A pocket lined with hydrocarbon and rimmed with charges poses a chemical problem: a binder must displace water from the greasy surfaces without leaving polar groups stranded. The site here, on dihydrofolate reductase from Burkholderiaceae, had that mixed character, and the binder was a nanobody.

Target sequence: MLNGKRISMIAAMARNRVIGAANDIPWRVPGEQRRFRQLTEGNLVVMGRRTFDSIGRPLPDRDVLVIGSRTVSIEGVLTCRSIQEAIEIISNDLRDEVFIAGGEQIYRQFLQYADTIYLTEIDLEPVGDTTFPDLPADFACVQKSHVAAPTAYTLMTYNRVLD

Starting nanobody: EVQLVESGGGLVQPGGSLRLSCAASGGTLSIFSMGWFRQAPGKEREFVAAIARSGGITAYADSVKGRFTISADNSKNTAYLQMNSLKPEDTAVYYCAKTSFLTDPDWGQGTLVTVSS

The two are predicted to dock like this:
């Protein structure tokens, strides 16, 4: 929860928790992108500059906020230069929910506010030093679905279990 | 939109080596992840290897670990797959792709690799 907004994190990681440096996972699973699209459609999606540069285009049917200390205007997206500016933009957004789409530093900065985490775990063990943050102890898995494929994956939803 | 063109496929004997290339245009390879995938006749497309932006993260399917090496040359905007100790099971059409959790992949058209005596 952030100033009355629900904060959801959405990510894909390897079994060893490795993510791409800009949440750009170097493997591909059919249908994975559909889950992200279905969850975020119509909403504000917040990401770091490296993550946005990695995808190279606006997301259809979503508003994107890009955070980067060296921010320049980007056609079709909202931009800001700090987490503090991002919080202000998020607080003034008219929607009830805002999605955090990485990368690593953005996840770490917003984890304290997160109400829900939508997580895809891909059955690979890449070598890397960029990881998805460990979940705080007050998160519980409320939905889990395994998908068998040549590269298997597991779709998980975690909710913060609070008072 | 990124366009990807594979090259370097061909016929090779078991135990041989081959190097595939994936040339990118419409985007800069150093800022996105790309992967190699393969599809044998009658089988689903499967993951082979991937390299994250800037070359800092690599991943390999278990079936190719120790035999295949993925790399990138940012000055040529090109990724490579070095395939050593090739086996008949490696026979497939090999595709490169720009992959992201956030967007649909951009696929190349594929290059055929045949490993047979």
């Amino acid at each position: 929860m952030l100033n009355g907004k629900r904060i959801s994190m959405i990510a894909a990681m390897a079994r060893n928790r490795v993510i791409g440096a800009a949440n750009d996972i170097p493997w591909r699973v059919p249908g994975e992108q559909r889950r992200f699209r279905q969850l975020t459609e119509g909403n504000l999606v917040v990401m770091g500059r490296r993550t946005f540069d990695s995808i190279g285009r606006p997301l259809p049917d979503r508003d994107v906020l890009v955070i980067g200390s060296r921010t320049v205007s980007i056609e079709g997206v909202l931009t800001c230069r700090s987490i503090q500016e991002a919080i202000e933009i998020i607080s003034n957004d008219l929607r009830d929910e805002v999605f955090i789409a990485g990368g690593e530093q953005i996840y770490r900065q917003f984890l304290q506010y997160a109400d829900t985490i939508y997580l895809t775990e891909i059955d690979l063990e890449p070598v890397g030093d960029t990881t998805f943050p460990d979940l705080p102890a007050d998160f519980a898995c409320v939905q889990k679905s395994h998908v068998a494929a040549p590269t298997a994956y597991t779709l998980m939803t975690y909710n913060r279990v609070l008072d | 939109e990124v366009q990807l063109v594979e090259s370097g496929g061909g016929l090779v004997q078991p135990g041989g080596s081959l190097r595939l290339s994936c040339a990118a245009s419409g985007g800069t390879l150093s800022i996105f992840s790309m992967g190699w995938f393969r599809q044998a006749p009658g089988k689903e497309r499967e993951f082979v290897a991937a390299i994250a932006r800037s070359g800092g993260i690599t991943a390999y399917a278990d079936s190719v670990k120790g035999r295949f090496t993925i790399s990138a040359d940012n000055s040529k905007n090109t990724a490579y797959l070095q395939m050593n100790s090739l086996k008949p099971e490696d026979t497939a059409v090999y595709y490169c792709a720009k992959t992201s959790f956030l967007t649909d992949p951009d696929w190349g058209q594929g290059t055929l690799v045949t490993v047979s005596s």

Residues are numbered sequentially along each chain, without an antibody numbering scheme. All structures and binding outcomes were computed, and none was measured.

In the starting model, the binder's CDR3 loop placed Phe101 and Leu102 against the target's Phe36 and its nonpolar neighbours, while the binder's Asp104 and Asp106 paired with the target's Arg37 and Arg57, respectively. CDR1, CDR2 and the framework touched the surrounding surface. Every swap was made in the binder, on the best design so far, called the parent sequence.

## Trial 1: L102D

Predicted binding to the target fell after L102D. Leu102 in CDR3 had rested against the target's Phe36 and Ile55, and the variant had no reliable pose. Aspartate is costly to strip of water, and these nonpolar partners probably offered nothing in return. The swap was dropped.

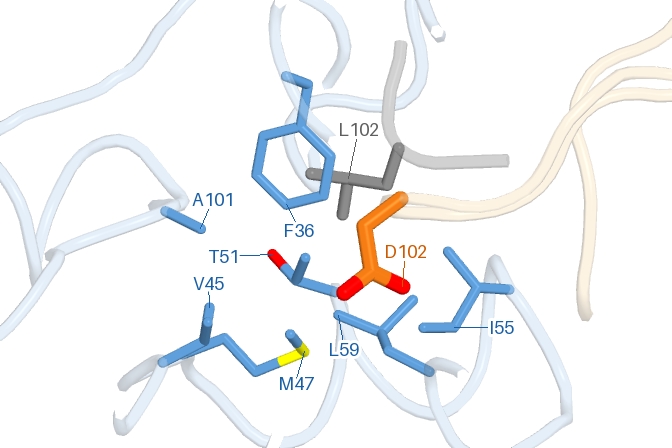
L102D laid onto the parent's pose near target Phe36 and Ile55, with the old side chain gray, the new one orange and target residues blue. Throughout, dashed lines are the polar contacts of just the one model drawn; some don't hold up in repeat predictions, and the text doesn't count them.

## Trial 2: I31T, F101Y and P105L

The binder carrying I31T, F101Y and P105L underperformed the parent sequence in predicted binding. Ile31 in CDR1 had touched the target's Asp53, Phe101 had lain against its Ile10, Ala11, Ala12 and Phe36, and Pro105 had grazed its Gln33. No dependable pose emerged. A buried hydroxyl or a loop loosened by losing proline could have been responsible, but the swaps were not separated. None was kept.

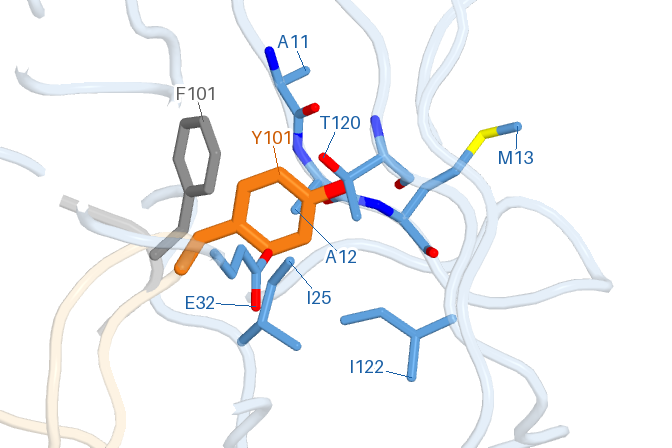
F101Y laid onto the parent's pose near target Ala11, Ala12 and Glu32.

## Trial 3: S33N and D106N

S33N with D106N made a worse binder, by prediction. Ser33 in CDR1 had hydrogen-bonded to the backbone of the target's Asp24 and touched its Pro26; Asp106 in CDR3 had formed a salt bridge with its Arg57. The variant could not be placed with confidence. Extra bulk at 33 or the lost charge at 106 may have hurt, and both were discarded.

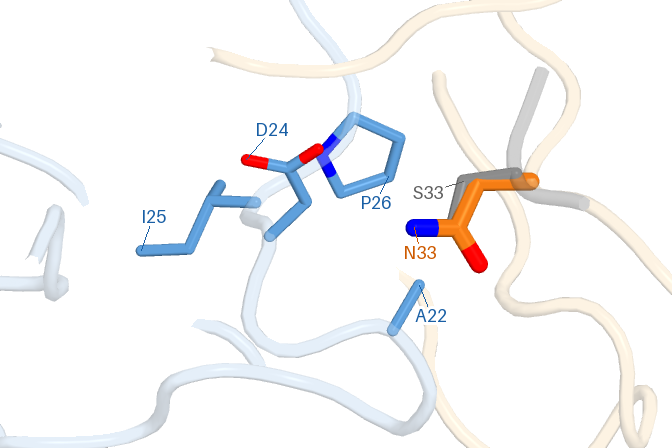
S33N beside target Asp24 and Pro26.

## Trial 4: G35R and S100T

With G35R and S100T, the binder was expected to bind less avidly. Gly35 in CDR1 had only brushed the target's Pro26, and the backbone of Ser100 had bonded to its Gln33. The new pose was uncertain. Arginine may have been too large for the space beside glycine, though threonine could also have disturbed CDR3. The parent sequence stayed.

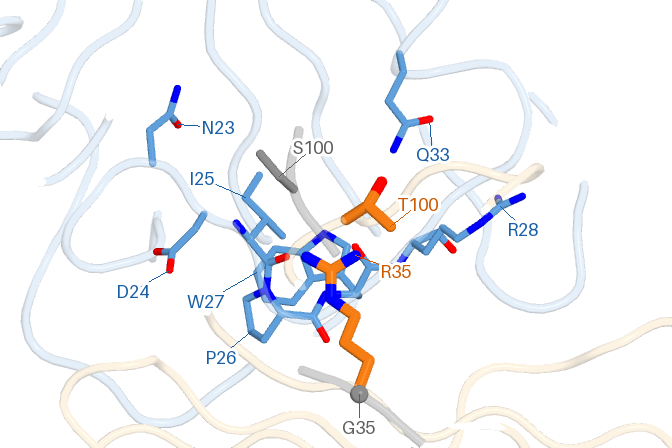
G35R and S100T laid onto the parent's pose near target Pro26, Trp27 and Gln33.

## Trial 5: T58I and F101M

With T58I and F101M, the modelled binder held the target more firmly. In CDR2, Thr58 had scarcely reached the target's Pro126 and Val127, whereas Ile58 made a backbone-to-backbone hydrogen bond with Val127. Met101 kept the phenylalanine's partners and added the target's Glu32 and Asn23, bonding to the latter backbone to backbone. A flexible chain may have followed the pocket better than a rigid ring, although the credit could not be divided. The binder's Phe32 lost the target's Ser54. Both swaps were carried forward.

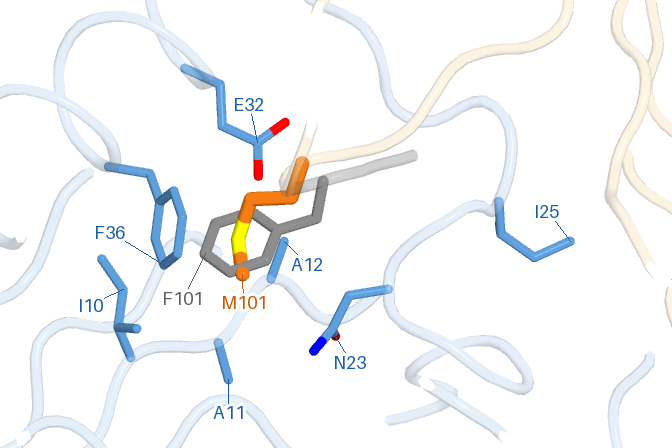
F101M among target Ile10, Ala11, Ala12, Asn23, Glu32 and Phe36.

## Trial 6: S100N and L102F

The S100N and L102F variant was predicted to gain affinity. Phe102 retained the leucine's contacts with the target's Phe36 and Ile55 and reached its Thr51 and Ala101, plausibly filling the nonpolar space more completely. Ser100 had made only glancing contacts in this parent, while Asn100 bonded through its backbone to the target's Gln33. The binder's Thr103 gained a hydrogen bond to the target's Arg57, and Met101 lost the target's Ala12. The pair joined the parent sequence.

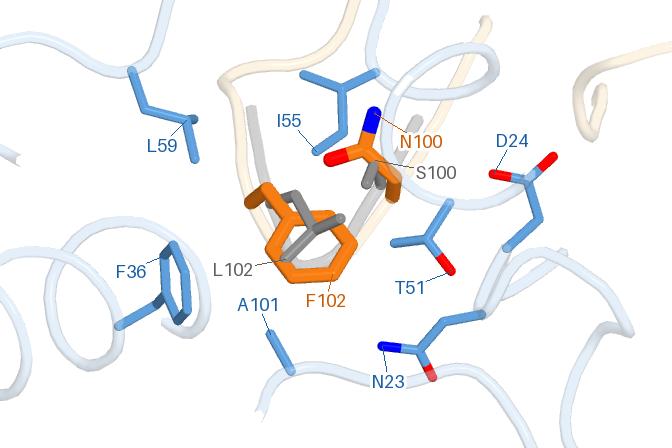
L102F and S100N with target Asn23, Asp24, Phe36, Thr51 and Ile55.

## Trial 7: T99A, N100D and F102S

Predicted binding dropped sharply after T99A, N100D and F102S. Thr99 in CDR3 had lightly touched the target's Ile25, Pro26 and Trp27, and no trustworthy pose remained. Serine probably left the phenylalanine's space empty, while Asp100 may have brought an unwelcome charge near the target's Asp24. All three were dropped, their separate effects unknown.

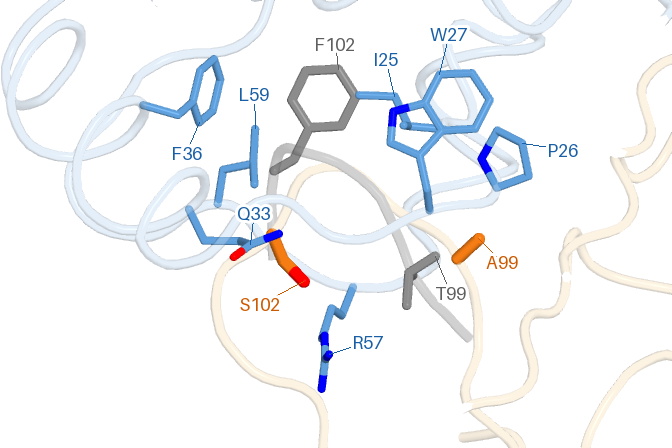
F102S and T99A laid onto the parent's pose near target Pro26, Trp27, Phe36 and Ile55.

## Trial 8: I57V

The binder carrying I57V outperformed the parent sequence in predicted binding. Ile57 in CDR2 had leaned on the target's Val18; Val57 did so too, and also met its Ile25 and Pro126. A side chain one carbon smaller thus touched more of the target, perhaps because the loop could settle closer. Valine was kept.

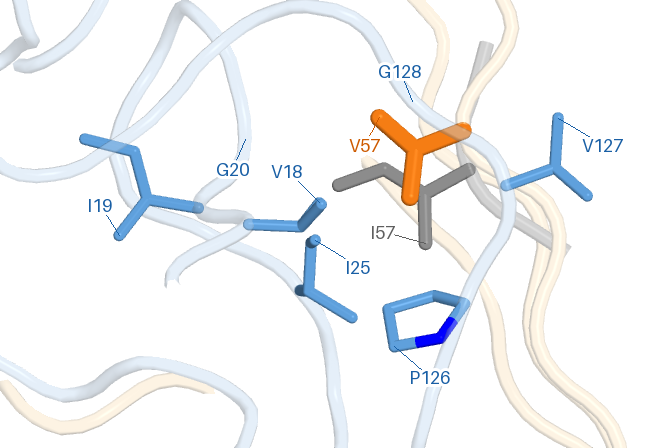
I57V near target Val18, Ile25 and Pro126.

## Trial 9: S33W

S33W alone gave a far worse binder in the prediction. Ser33 had hydrogen-bonded to the target's Asp24 and sat against both that residue and Pro26. Tryptophan left no credible pose, most likely because its double ring could not fit where the two proteins approached so closely. Serine stayed.

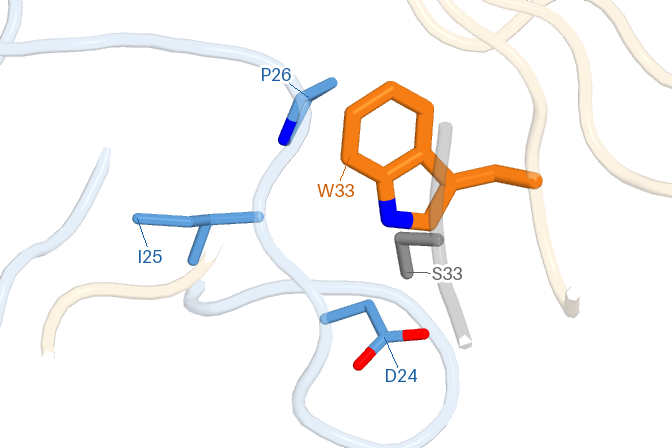
S33W beside target Asp24, Ile25 and Pro26.

## Trial 10: V57I, T99K and F102Y

With V57I, T99K and F102Y, the binder was expected to bind much less avidly, and its pose was unresolved. V57I undid a favourable swap. T99K put a long, charged chain where threonine had rested on the target's Pro26, and F102Y added a hydroxyl to a ring lying against the target's Phe36 and Ile55. Any of these could have contributed, and none was retained.

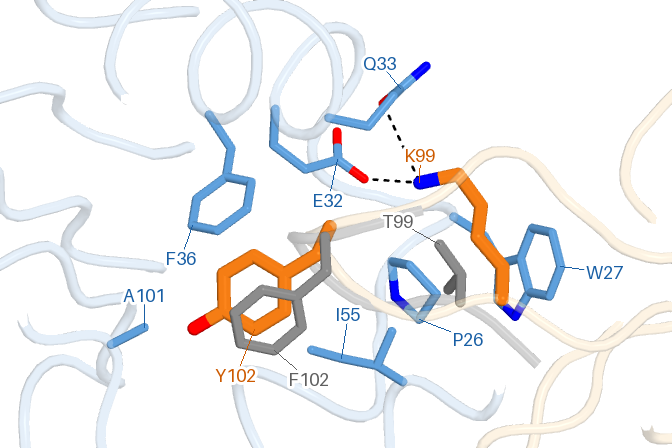
F102Y and T99K with target Pro26, Trp27, Phe36 and Ile55.

## Trial 11: A52E

With A52E, the binder gripped the target more firmly in the model. Ala52 in CDR2 had hardly touched the target's Ile25. Glu52 reached its Gly20 and hydrogen-bonded to the backbone of its Ala21 and Ala22. Backbone amides are good partners for a carboxylate, and these bonds apparently outweighed repulsion from the target's nearby Asp24. The binder's Asn100 also gained contact with Asp24, while its Ile31 and Ser33 lost some contacts. Glutamate was carried forward.

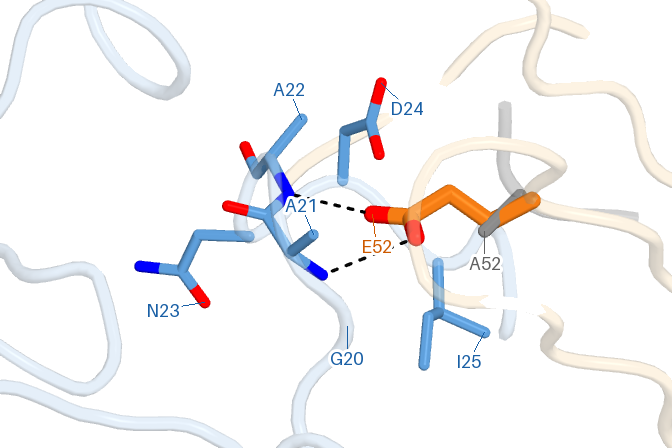
A52E alongside target Gly20, Ala21, Ala22 and Asp24.

## Trial 12: G35I and F102Y

The G35I and F102Y variant was predicted to lose a great deal of affinity. Ile35 pressed on the target's Pro26 and Trp27, where glycine had barely reached. Tyr102 kept most of the phenylalanine's packing and hydrogen-bonded to the target's Asn23 and Ala101 backbone. These gains did not explain the result. However, the framework's Phe37 and Phe47 lost the target's Trp27, and Glu46 lost its Pro150, so added bulk may have levered the framework away. Neither swap was kept.

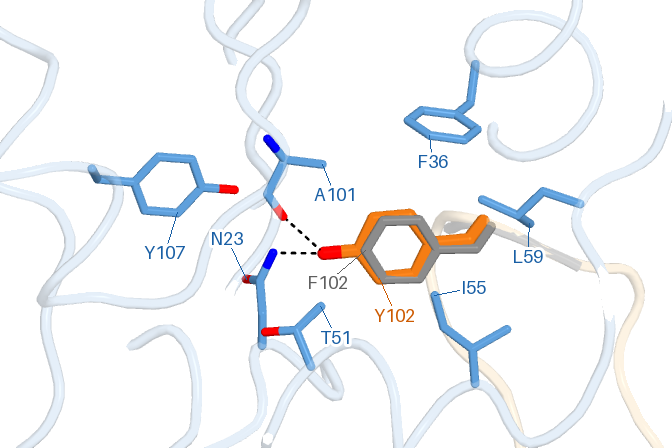
F102Y among target Asn23, Phe36, Thr51, Ile55 and Ala101.

## Trial 13: E52S and T103H

Predicted binding was reduced after E52S and T103H. Ser52 made no lasting contact, forfeiting the glutamate's bonds to the target backbone. In CDR3, Thr103 had touched the target's Arg57 and bonded through its backbone to the target's Gln33; His103 instead bonded to Arg57 and the target's Ile55 backbone. The lost CDR2 anchor was a plausible cause, though histidine was not tested alone. The parent sequence stood.

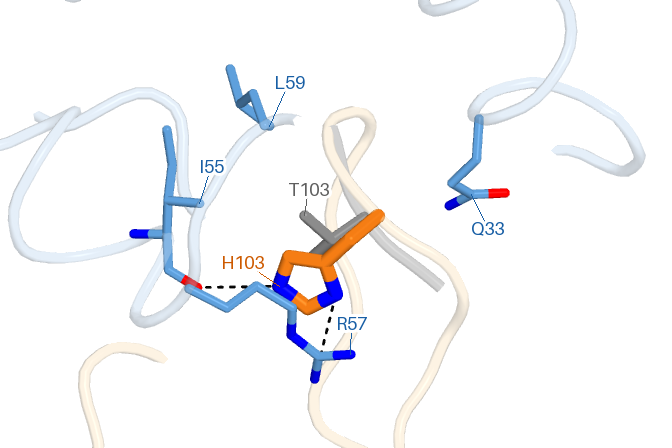
T103H near target Gln33, Ile55 and Arg57.

## Trial 14: F102E

The binder carrying F102E fell short of the parent sequence in predicted binding. Glu102 left the target's Phe36, Thr51, Ile55 and Ala101 to touch its Leu59 and form salt bridges with its Arg37 and Arg62. The framework's Phe37 also lost the target's Trp27 and Arg28. Ion pairs, which compete with water, seemingly could not repay the lost nonpolar packing. Phenylalanine stayed.

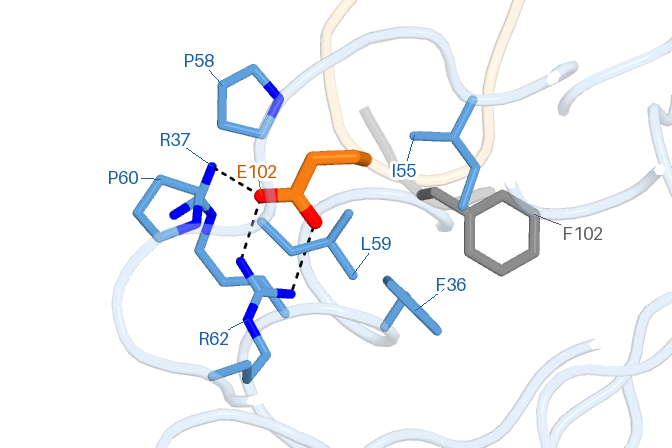
F102E with target Phe36, Arg37, Leu59 and Arg62.

## Trial 15: I31T, S33A and T99V

I31T, S33A and T99V together made a better binder, by prediction. Ala33 lay against the target's Asp24 and Ile25 and bonded to Asp24 through its own backbone, needing no hydroxyl. Val99 kept the threonine's contact with the target's Pro26, offering a methyl group that may have suited that nonpolar ring better. Thr31 only skimmed the surface, where isoleucine had rested on the target's Ala22 and Arg50. Elsewhere, the binder's Glu1 and Phe32 gained contacts, while its Phe47, Val57 and Trp107 lost some. All three swaps were kept, with no single one credited.

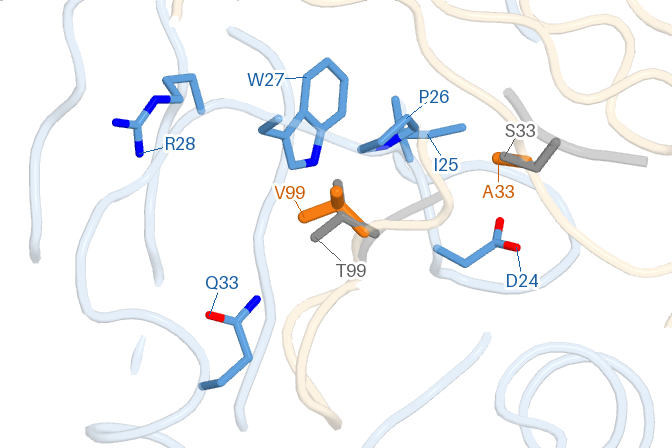
T99V and S33A beside target Asp24, Ile25 and Pro26.

## Trial 16: K98T and M101L

With K98T and M101L, the binder was expected to bind far less avidly. Lys98 in CDR3 had hydrogen-bonded to the backbone of the target's Ser54 and Ile55; threonine, presumably too short, found no stable partner. Leu101 kept the target's Ala11 and Glu32 but exchanged its Ile10 for Ile25. The binder's Gly55 also lost a backbone bond with the target's Asp129. Either swap could have driven the decline, and both were rejected.

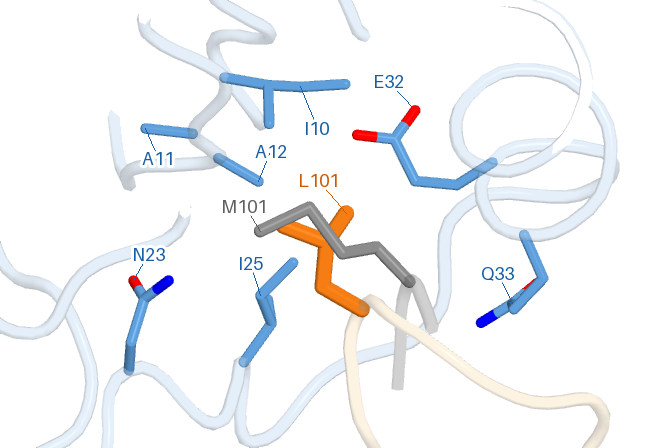
M101L near target Ile10, Ala11, Ile25 and Glu32.

## What the predictions favoured

The best design came from trial 15 and carried I31T, S33A, A52E, I57V, T58I, T99V, S100N, F101M and L102F. Its predicted binding was far better than that of the starting nanobody, and its interface was modelled with confidence.

Final sequence: EVQLVESGGGLVQPGGSLRLSCAASGGTLSTFAMGWFRQAPGKEREFVAAIERSGGVIAYADSVKGRFTISADNSKNTAYLQMNSLKPEDTAVYYCAKVNMFTDPDWGQGTLVTVSS

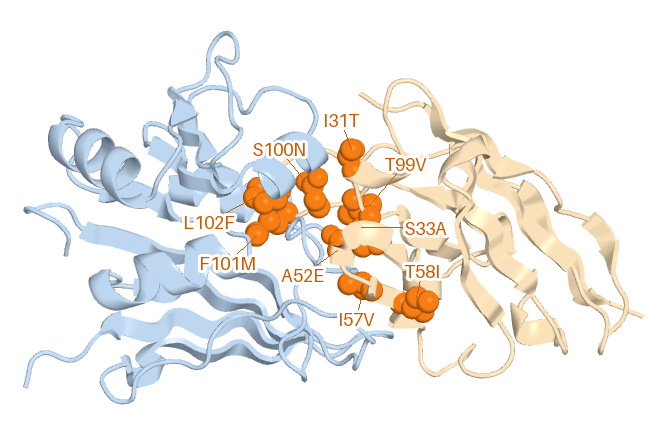
The whole final complex, with the target pale blue, the binder pale orange and side chains that differ from the start as orange spheres.

The predictions favoured a nonpolar CDR3 tip, with Met101 against the target's Ile10 and Ala11, and Phe102 against its Phe36 and Ile55. Around that core they favoured polar anchors: Glu52 bonding to the target's backbone at Ala21 and Ala22, Lys98 bonding to it at Ser54 and Ile55, and Asp106 pairing with the target's Arg57. Compact side chains, namely Ala33, Val57 and Val99, suited the target's stretch from Asp24 to Pro26.

The clearest things to avoid were an acid at binder position 102 and a large ring at 33. Variants with serine or tyrosine at 102, bulk at 35, or shortened side chains at 52 or 98 also fared worse in the predictions, though always alongside other swaps.